A nanobody against a Panicoideae MATH domain-containing protein

The target was a MATH domain-containing protein from Panicoideae: MSSGPAPTSLLPFGRLAPGVLSGSATRARQATGTHLHRIDGYSLVDGAVATGTAVRSSRFLVGGHQWELLYYPNGVNYLHRGFVSVDLALAGCGEPTATATASYRVTILDYAGNPVHSRIVGPRAFDRRASTWTGVEELVATEELAKTAPFLIKDDRLNVRCDVAVLVVETKTRNKWFMQLDRAINGFR

The starting nanobody, numbered sequentially along its chain, was: QVQLQESGGGLVQAGGSLRLSCAVSGSGFYILETGWYRQAPGKQREFVASIDDDGSTDYRDSVKGRFTISRDNAKNTVYLQMNSLKPEDTAVYYCNALVSVNGNPNLVRRYWGQGTQVTVSS

In silico complex, binder last:
């Protein structure tokens, strides 16, 4: 066996030639974000916004995706009339990524910032193209919200918080870590 | 009230073309986004195509290059041009619109049409 010439692809071993070694590392993590959505003029919205109509938030970025909240003061549909409904939706028609895996918590805050009505959703698949509902149909009864309004509403403002956790999978070249592994595997030659 | 009316469905031979229309009628609305969905018997409703108010479009991968969504703002009508039709495109096609209420872009509501049948024979 010659050790002088460069190794070739004809070697039957499971070992590559020195000097051609590559590596990568994949990391799975959650990217998190919080969005605060304030509704000024709550009493007008509560009184005038029909069942099936939502007040939407601005778009916000979490995990490389744009999101928006949809607040339904009188329910997402007729079956949920008498309840506040809330949905978290992927936004951005024409965006390259139409799907995400995420969980979220939607919370109505009092005017001091304390959580009062809260619901957790997921983890689940979000698909901007799907017609499936991803939201909370019955976050709080409108009657209950009205009864607790003196603790929640100041200056006719309702505060809604959304905490989002998005699964992010990234693959990167790991030069330093890879070189340590290379020494462990190949340093005894 | 806002109403959506689909038209243009029918029976067509494989390889043929159809143009679906979705007319949005009513008062006090502005269309933010429209789209087409389809449902074959025993299957879940699936996305086909969408167009928003700035003209950005999106398509299901299986129809890309064969179907084109377009909009006529003067008529509040959205079209789906379907070319090179295949038997697997057979479904009821539903128009969907996201609209703003009373000119308030942050007050939104989604409407669905009644559907129009598309049948592609082999």
């Amino acid at each position: 066996m010659s050790s002088g010439p460069a190794p070739t692809s004809l070697l039957p071993f499971g070992r590559l030639a020195p000097g051609v070694l590559s590596g990568s590392a994949t990391r799975a993590r959650q990217a998190t974000g919080t969005h605060l959505h304030r509704i000024d003029g709550y009493s007008l919205v509560d009184g005038a916004v029909a069942t099936g109509t939502a007040v939407r938030s601005s778009r916000f970025l979490v995990g490389g995706h744009q999101w928006e909240l949809l607040y339904y003061p009188n329910g997402v549909n007729y079956l949920h009339r008498g309840f506040v409904s809330v949905d978290l939706a992927l936004a951005g028609c024409g965006e390259p990524t139409a799907t995400a895996t995420a969980s979220y918590r939607v919370t109505i805050l009092d005017y001091a910032g304390n959580p009062v009505h809260s619901r957790i959703v997921g983890p689940r698949a979000f698909d901007r193209r799907a017609s499936t509902w991803t939201g909370v149909e019955e976050l709080v009864a409108t009657e209950e919200l009205a009864k607790t309004a003196p603790f929640l509403i100041k200056d006719d403002r309702l505060n809604v918080r959304c905490d989002v956790a998005v699964l992010v999978v990234e693959t990167k070249t790991r030069n330093k870590w890879f070189m340590q592994l290379d020494r462990a595997i190949n340093g005894f030659r | 009230q806002v109403q959506l009316q689909e038209s243009g469905g029918g029976l067509v031979q494989a390889g043929g073309s159809l143009r679906l229309s979705c007319a949005v009628s009513g008062s006090g609305f502005y269309i933010l986004e429209t789209g087409w969905y389809r449902q074959a018997p025993g299957k879940q409703r699936e996305f086909v195509a969408s167009i928003d108010d700035d003209g950005s479009t999106d398509y299901r991968d299986s129809v890309k290059g064969r179907f084109t969504i377009s909009r006529d703002n003067a008529k509040n009508t959205v079209y789906l041009q379907m070319n090179s039709l295949k038997p697997e495109d057979t479904a009821v096609y539903y128009c969907n619109a996201l609209v703003s209420v009373n000119g308030n872009p942050n007050l939104v509501r989604r409407y669905w049409g009644q559907g129009t049948q598309v049948t592609v024979s082999s």

All complexes described here were modeled, and all outcomes were predicted from those models, not measured.

Trial 1. Four changes were made to the starting nanobody: aspartate 52 to serine in CDR2 and, in CDR3, proline 105 to phenylalanine, asparagine 106 to glutamine and arginine 109 to isoleucine. Asp52 had rested against target Cys93, while Pro105 and Asn106 had hydrogen-bonded through their backbones to target Arg56. Arg109 had bonded to the backbone of target Thr51 and lain across Gly52 and Thr53. The variant ranked lower, and the starting sequence remained the working design. No reliable complex emerged, so the loss could not be traced to any one contact.

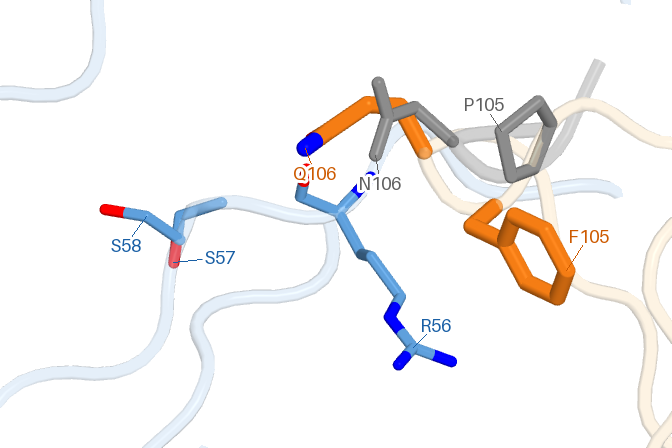
Asparagine 106 to glutamine and proline 105 to phenylalanine, with old side chains in gray, new ones in orange and target Arg56, Ser57 and Ser58 in blue. These views use one predicted model apiece and draw its polar contacts as dashes; only those that persist from model to model count as bonds in the text.

Trial 2. The only change was leucine 107 to isoleucine, at a CDR3 position that had packed against target Val55. This version underperformed in silico and was dropped. Its placement on the target was uncertain. Isoleucine branches closer to the backbone than leucine does, a shape that may have fitted less well against Val55.

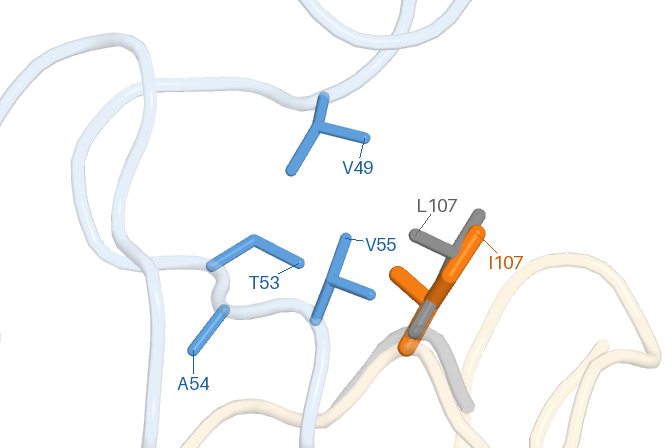
Leucine 107 to isoleucine, beside target Val49, Thr53, Ala54 and Val55.

Trial 3. Threonine 57 to isoleucine and tyrosine 59 to histidine in CDR2 were combined with asparagine 106 to glutamate and valine 108 to arginine in CDR3. Thr57 had grazed target Cys93 and Gly94, and Tyr59 had brushed target Arg129. Asn106 and Val108 had paired with the backbones of target Arg56 and Ala54, respectively, with Val108 packing against both. The result was a poorer predicted binder and was discarded. It had no dependable pose. An arginine at 108 might have been repelled by target Arg56, but that change was not tested alone.

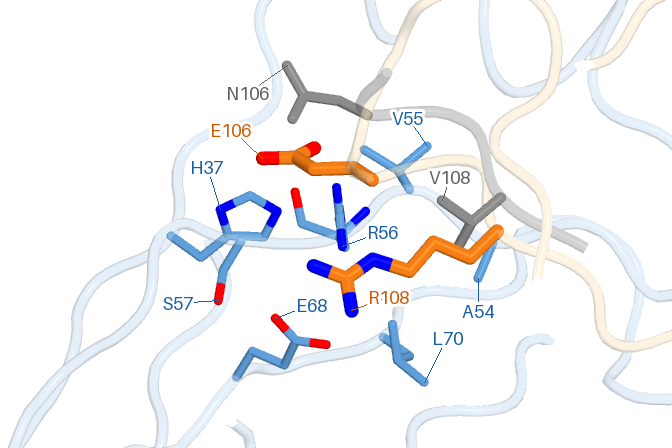
Valine 108 to arginine and asparagine 106 to glutamate, overlaid on the earlier pose near target Ala54, Arg56, Glu68 and Leu70.

Trial 4. The changes spanned all three CDRs: glutamate 33 to serine, aspartate 52 to tyrosine, aspartate 58 to serine and arginine 109 to glycine. Asp52 and, faintly, Glu33 had touched target Cys93. Asp58 had formed a salt bridge with target Arg128, and Arg109 had held the target loop from Thr51 to Thr53. The set was predicted to be harmful and was not kept. The variant could not be placed with confidence, plausibly because it gave up both a charge pair and a long anchoring side chain.

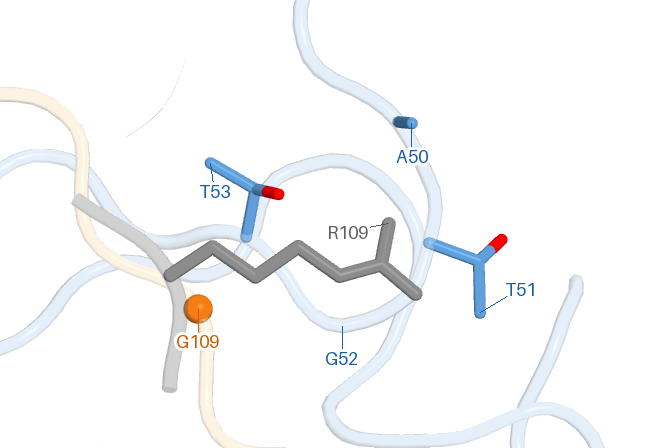
Arginine 109 to glycine, next to target Ala50, Thr51, Gly52 and Thr53.

Trial 5. A single CDR2 change, serine 56 to arginine, replaced a residue that had only skimmed target Cys93. The variant outperformed the working design in silico by a wide margin and took its place. The nanobody's new Arg56 still only skimmed Cys93, and its framework Tyr37 stopped packing against target Ser131, so the contacts did not explain the gain. Longer-range attraction to nearby target Glu95 was conceivable, but no salt bridge appeared.

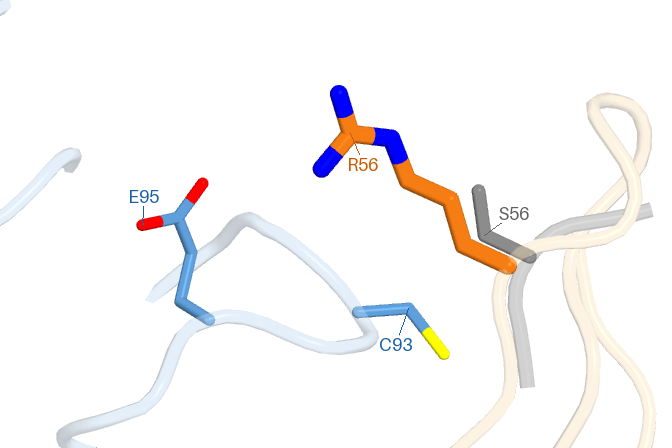
Serine 56 to arginine, with target Cys93 and Glu95.

Trial 6. This trial brought together threonine 34 to valine in CDR1, aspartate 54 to glycine in CDR2, and leucine 98 to arginine and valine 108 to leucine in CDR3. Of the old residues, only Val108 had made steady contact, with target Ala54 and Arg56. The combination ranked higher, and all four changes were carried forward. Arg98 formed a salt bridge with target Glu68, while Leu108 kept the backbone bond to Ala54 and packed against target Leu70. Elsewhere, nanobody Tyr37 regained target Ser131, and Arg109 added a hydrogen bond to target Thr53. The new charge pair and the longer hydrophobic side chain probably contributed, although no change was isolated.

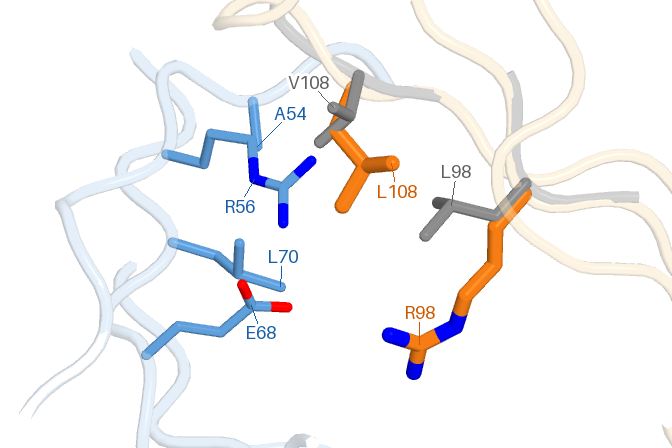
Valine 108 to leucine and leucine 98 to arginine, facing target Ala54, Arg56, Glu68 and Leu70.

Trial 7. Arginine 110 to aspartate reversed the charge of a CDR3 residue that had lightly touched target Ala130 and Ser131. The variant ranked far lower and was set aside. Asp110 made no lasting contact, and although nanobody Tyr37 gained packing against Ala130, the bridge from Arg98 to target Glu68 disappeared. The new carboxylate may have drawn Arg98 away from its partner or made the region less attractive to an acidic target residue.

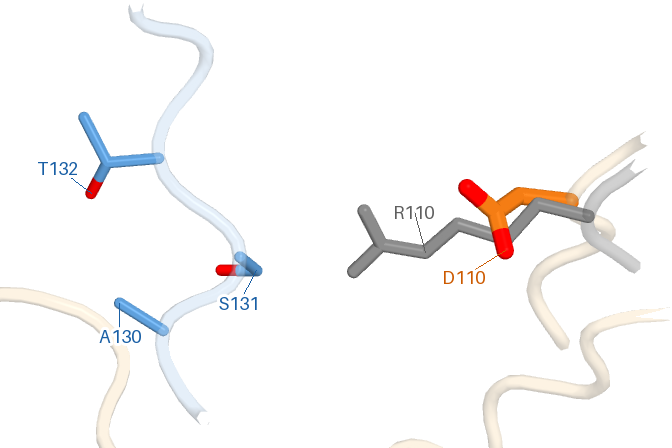
Arginine 110 to aspartate, near target Ala130, Ser131 and Thr132.

Trial 8. Leucine 107 to isoleucine was tried alone on the current working design, in which Leu107 still lay against target Val55. The change was predicted to be harmful, and leucine stayed. Ile107 lost that packing and only grazed target Thr53 and Ala54, which suggested that shape mattered here as well as hydrophobicity.

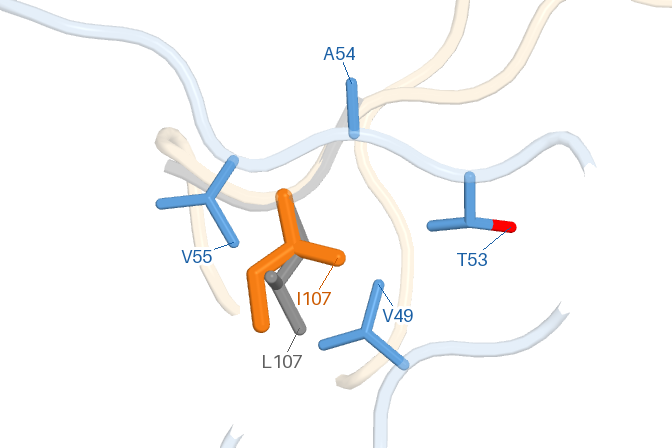
Leucine 107 to isoleucine, shown with target Val49, Thr53, Ala54 and Val55.

Trial 9. The changes were glutamate 33 to leucine, aspartate 52 to alanine, arginine 56 to valine and arginine 110 to threonine. By this stage, nanobody Glu33 had formed a salt bridge with target Arg128. Asp52 had packed against target Cys93, which nanobody Arg56 had brushed, and Arg110 had skirted target Ala130 and Ser131. The variant underperformed in silico and was not retained. None of the new residues held a steady contact, and Arg109 lost its bond to target Thr53. Removing four charges apparently cost interactions without supplying any packing in return.

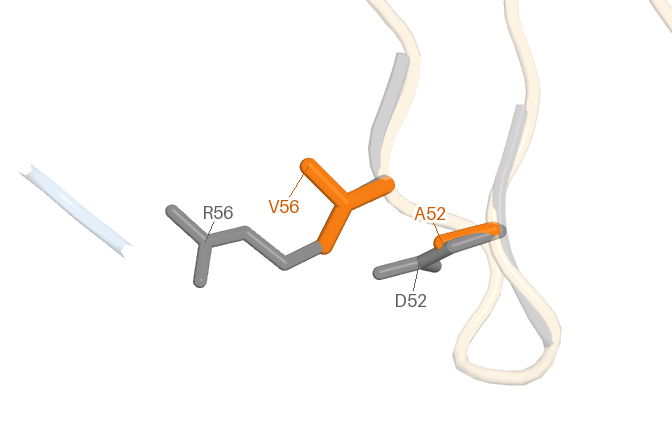
Arginine 56 to valine and aspartate 52 to alanine, with the old nanobody overlaid on the new pose and no target residue close enough to draw.

Trial 10. CDR2 received serine 50 to isoleucine, aspartate 52 to proline, aspartate 58 to glutamate and tyrosine 59 to arginine. Asp52 had rested on target Cys93, while the other three had made only glancing contacts, mainly around target Cys93, Arg128 and Arg129. This was a far poorer predicted binder, and the working design stood. Ile50 and Glu58 both packed against Arg129, and Glu58 bridged to Arg128, but Pro52 and nanobody Arg59 made no steady contact. The contacts did not account for so large a drop. Proline may have strained the loop, or the added arginine may have been unwelcome beside a basic target patch.

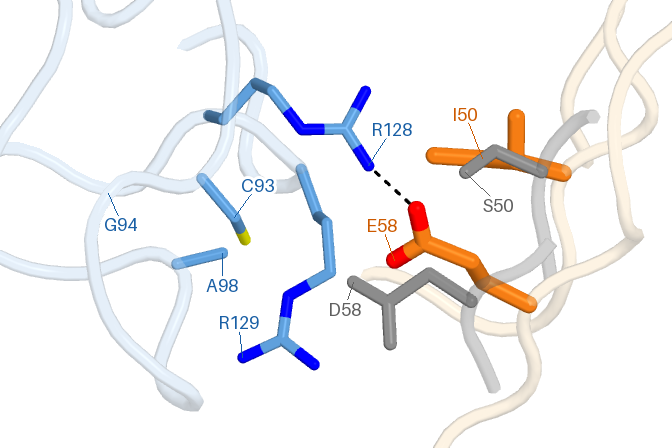
Aspartate 58 to glutamate and serine 50 to isoleucine, with target Cys93, Gly94, Arg128 and Arg129.

Trial 11. Glutamate 33 to glutamine, arginine 56 to leucine, threonine 57 to valine and arginine 98 to threonine were made together. Glu33 and Arg98 had formed salt bridges with target Arg128 and Glu68, respectively, and the two CDR2 residues had lain at the edge of target Cys93. The variant ranked lower and was dropped. Leu56 now packed against Cys93 and Val57 stayed peripheral, but neither Gln33 nor Thr98 could sustain a salt bridge. The added hydrophobic contact probably did not repay the lost charge pairs.

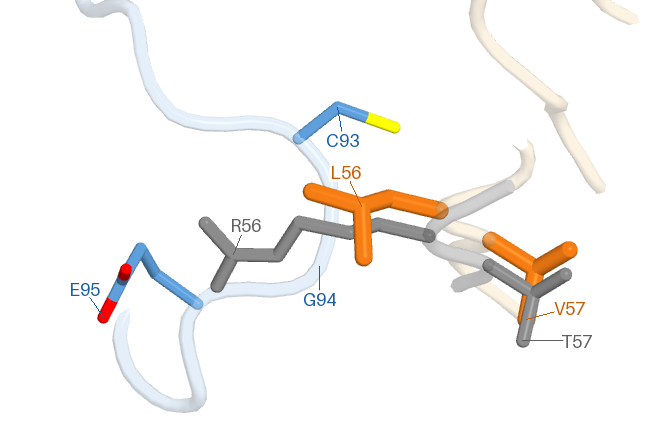
Arginine 56 to leucine and threonine 57 to valine, beside target Cys93, Gly94 and Glu95.

Trial 12. Arginine 56 to serine, threonine 57 to tyrosine and tyrosine 59 to glutamine in CDR2 accompanied valine 101 to arginine in CDR3. All had made marginal contacts: the first two around target Cys93, Tyr59 with target Arg129, and Val101 with target Thr53. Together the changes were predicted to be harmful, and none was kept. The CDR2 contacts stayed much the same, Arg101 found no steady partner, and Arg109 lost its hydrogen bond to Thr53. Undoing the change from trial 5 was a likely contributor.

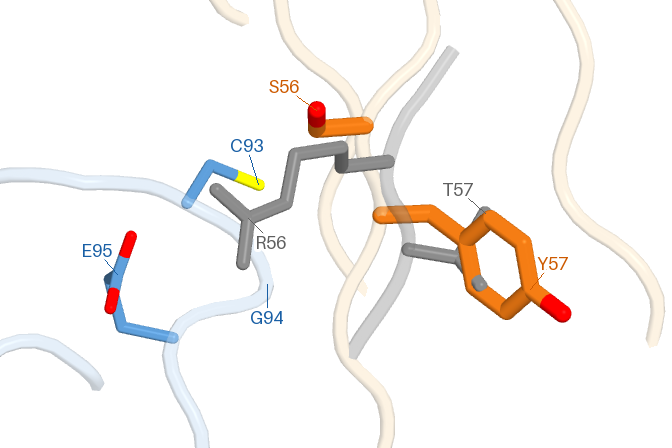
Arginine 56 to serine and threonine 57 to tyrosine, near target Cys93, Gly94 and Glu95.

Trial 13. The variant carried glutamate 33 to glycine, aspartate 52 to isoleucine, tyrosine 59 to tryptophan and proline 105 to isoleucine. Glu33 had paired with target Arg128 and Asp52 had lain against target Cys93, while Tyr59 and Pro105 had just reached target Arg129 and Arg56, respectively. It underperformed severely in silico and was rejected. No trustworthy pose was obtained. Losing two acidic groups near the target's basic loop was one possible cause, and altered loop conformations another.

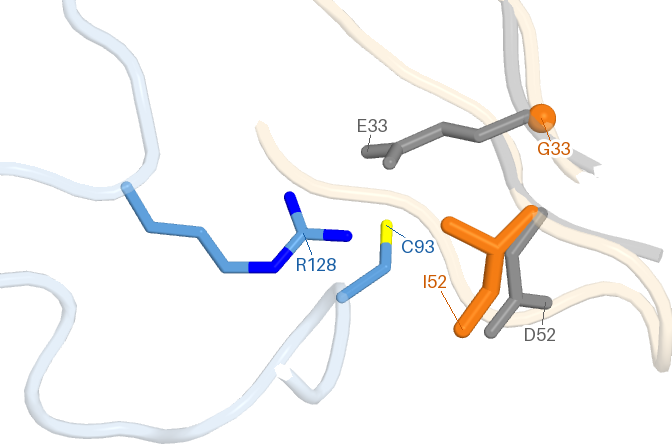
Aspartate 52 to isoleucine and glutamate 33 to glycine, superimposed on the earlier pose with target Cys93 and Arg128.

Trial 14. Isoleucine 51 to phenylalanine altered a CDR2 residue that had been in slight contact with target Cys93. A poorer predicted binder resulted, so isoleucine was retained. Phe51 had no stable contact, and the bridge between nanobody Arg98 and target Glu68 was lost. The bulky ring may have shifted how the nanobody sat, with effects reaching another loop.

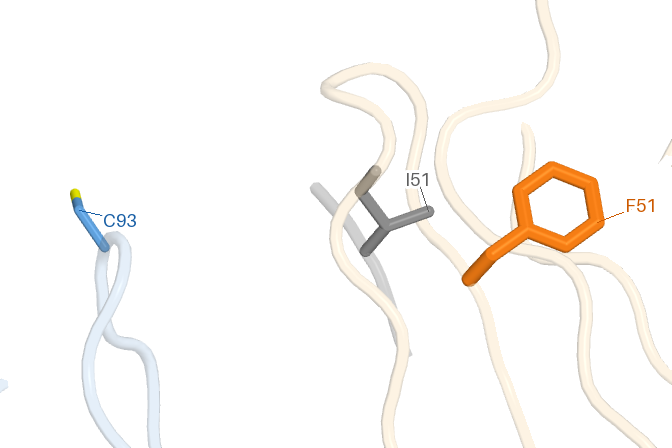
Isoleucine 51 to phenylalanine, with target Cys93.

Trial 15. Tyrosine 59 to proline in CDR2 was joined by valine 99 to isoleucine, glycine 103 to tyrosine and leucine 107 to isoleucine in CDR3. Tyr59 had brushed target Arg129 and Leu107 had packed against target Val55, whereas Val99 and Gly103 had made no steady contact. The set was predicted to be helpful, and the variant became the working design. Pro59 still brushed Arg129, Ile99 and Tyr103 had no steady partners, and Ile107 only grazed target Thr53, Ala54 and Val55. These contacts left the gain unexplained. Because Ile107 alone had twice ranked lower, the other changes may have offset or accommodated it, perhaps by shaping the loops.

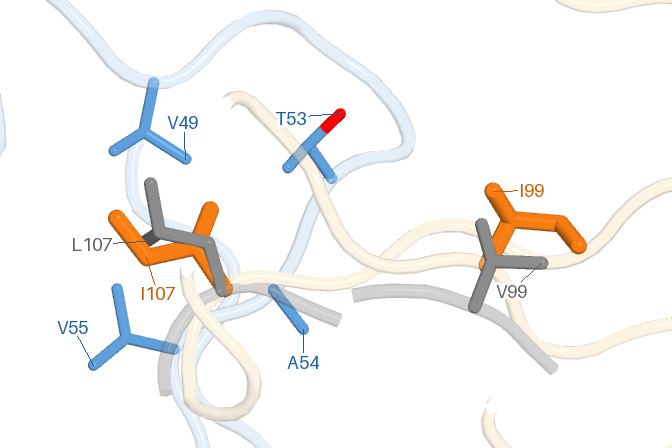
Leucine 107 to isoleucine and valine 99 to isoleucine, with target Val49, Thr53, Ala54 and Val55.

Trial 16. CDR3 received arginine 98 to glutamate, isoleucine 107 to leucine, leucine 108 to valine and arginine 110 to aspartate. Arg98 had bridged to target Glu68 despite lying near the like charge of target Arg56. Leu108 had packed against that arginine and bonded to the backbone of target Ala54. Ile107 had made only light contact, and Arg110 none that persisted. The variant ranked far lower and was not adopted. It could not be positioned reliably, but repulsion between Glu98 and target Glu68 was plausible, and Asp110 alone had already been predicted to be very harmful.

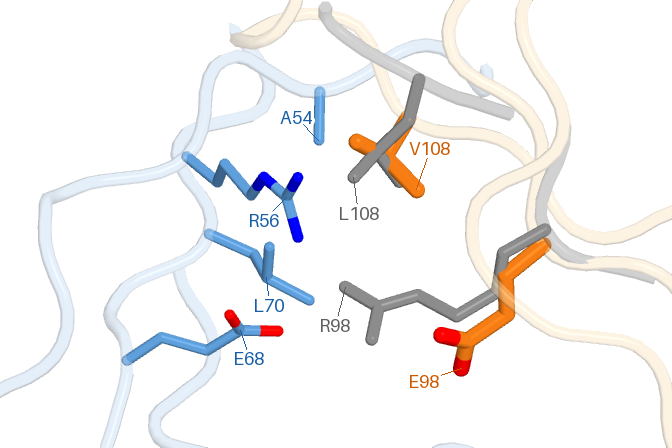
Arginine 98 to glutamate and leucine 108 to valine, overlaid on the earlier pose with target Ala54, Arg56, Glu68 and Leu70.

The best design overall came from trial 15 and also carried the changes from trials 5 and 6. It was a far better predicted binder than the starting nanobody, with a confidently modeled interface. Its sequence was: QVQLQESGGGLVQAGGSLRLSCAVSGSGFYILEVGWYRQAPGKQREFVASIDDGGRTDPRDSVKGRFTISRDNAKNTVYLQMNSLKPEDTAVYYCNARISVNYNPNILRRYWGQGTQVTVSS

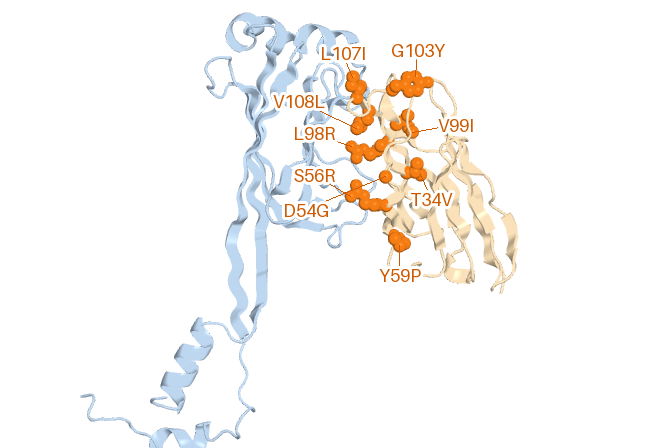
The whole final complex, with the target in pale blue, the nanobody in pale orange and side chains that differ from the start as orange spheres.

The predictions favored a nanobody whose CDR3 ran along the target strand from Ala54 to Arg56, held by backbone hydrogen bonds from Pro105, Asn106 and Leu108. That arrangement went with an aliphatic side chain at 108 and an arginine at 109 to hold the target loop from Thr51 to Thr53. An arginine at 98 complemented target Glu68, and every variant that lost this bridge ranked lower.

At the target's basic loop, the favored design offered Asp58 to both Arg128 and Arg129, while the aromatic framework residues Tyr37, Phe47 and Trp112 covered target Arg129 and Ser131. Nanobody Asp52 rested on target Cys93, and every replacement of it or of Glu33 ranked lower, though always alongside other changes. Arginine at nanobody position 56 gave the only predicted gain from a single change, despite scant contact and, in the final complex, a nearby like charge in target Arg59.

The predictions argued most clearly against aspartate at nanobody position 110, phenylalanine at 51 and isoleucine at 107 as a lone change. On weaker evidence from combined changes, they also disfavored glutamate at 98, arginine at 108, and exchanging the charged residues of CDR1 and CDR2 for hydrophobic ones.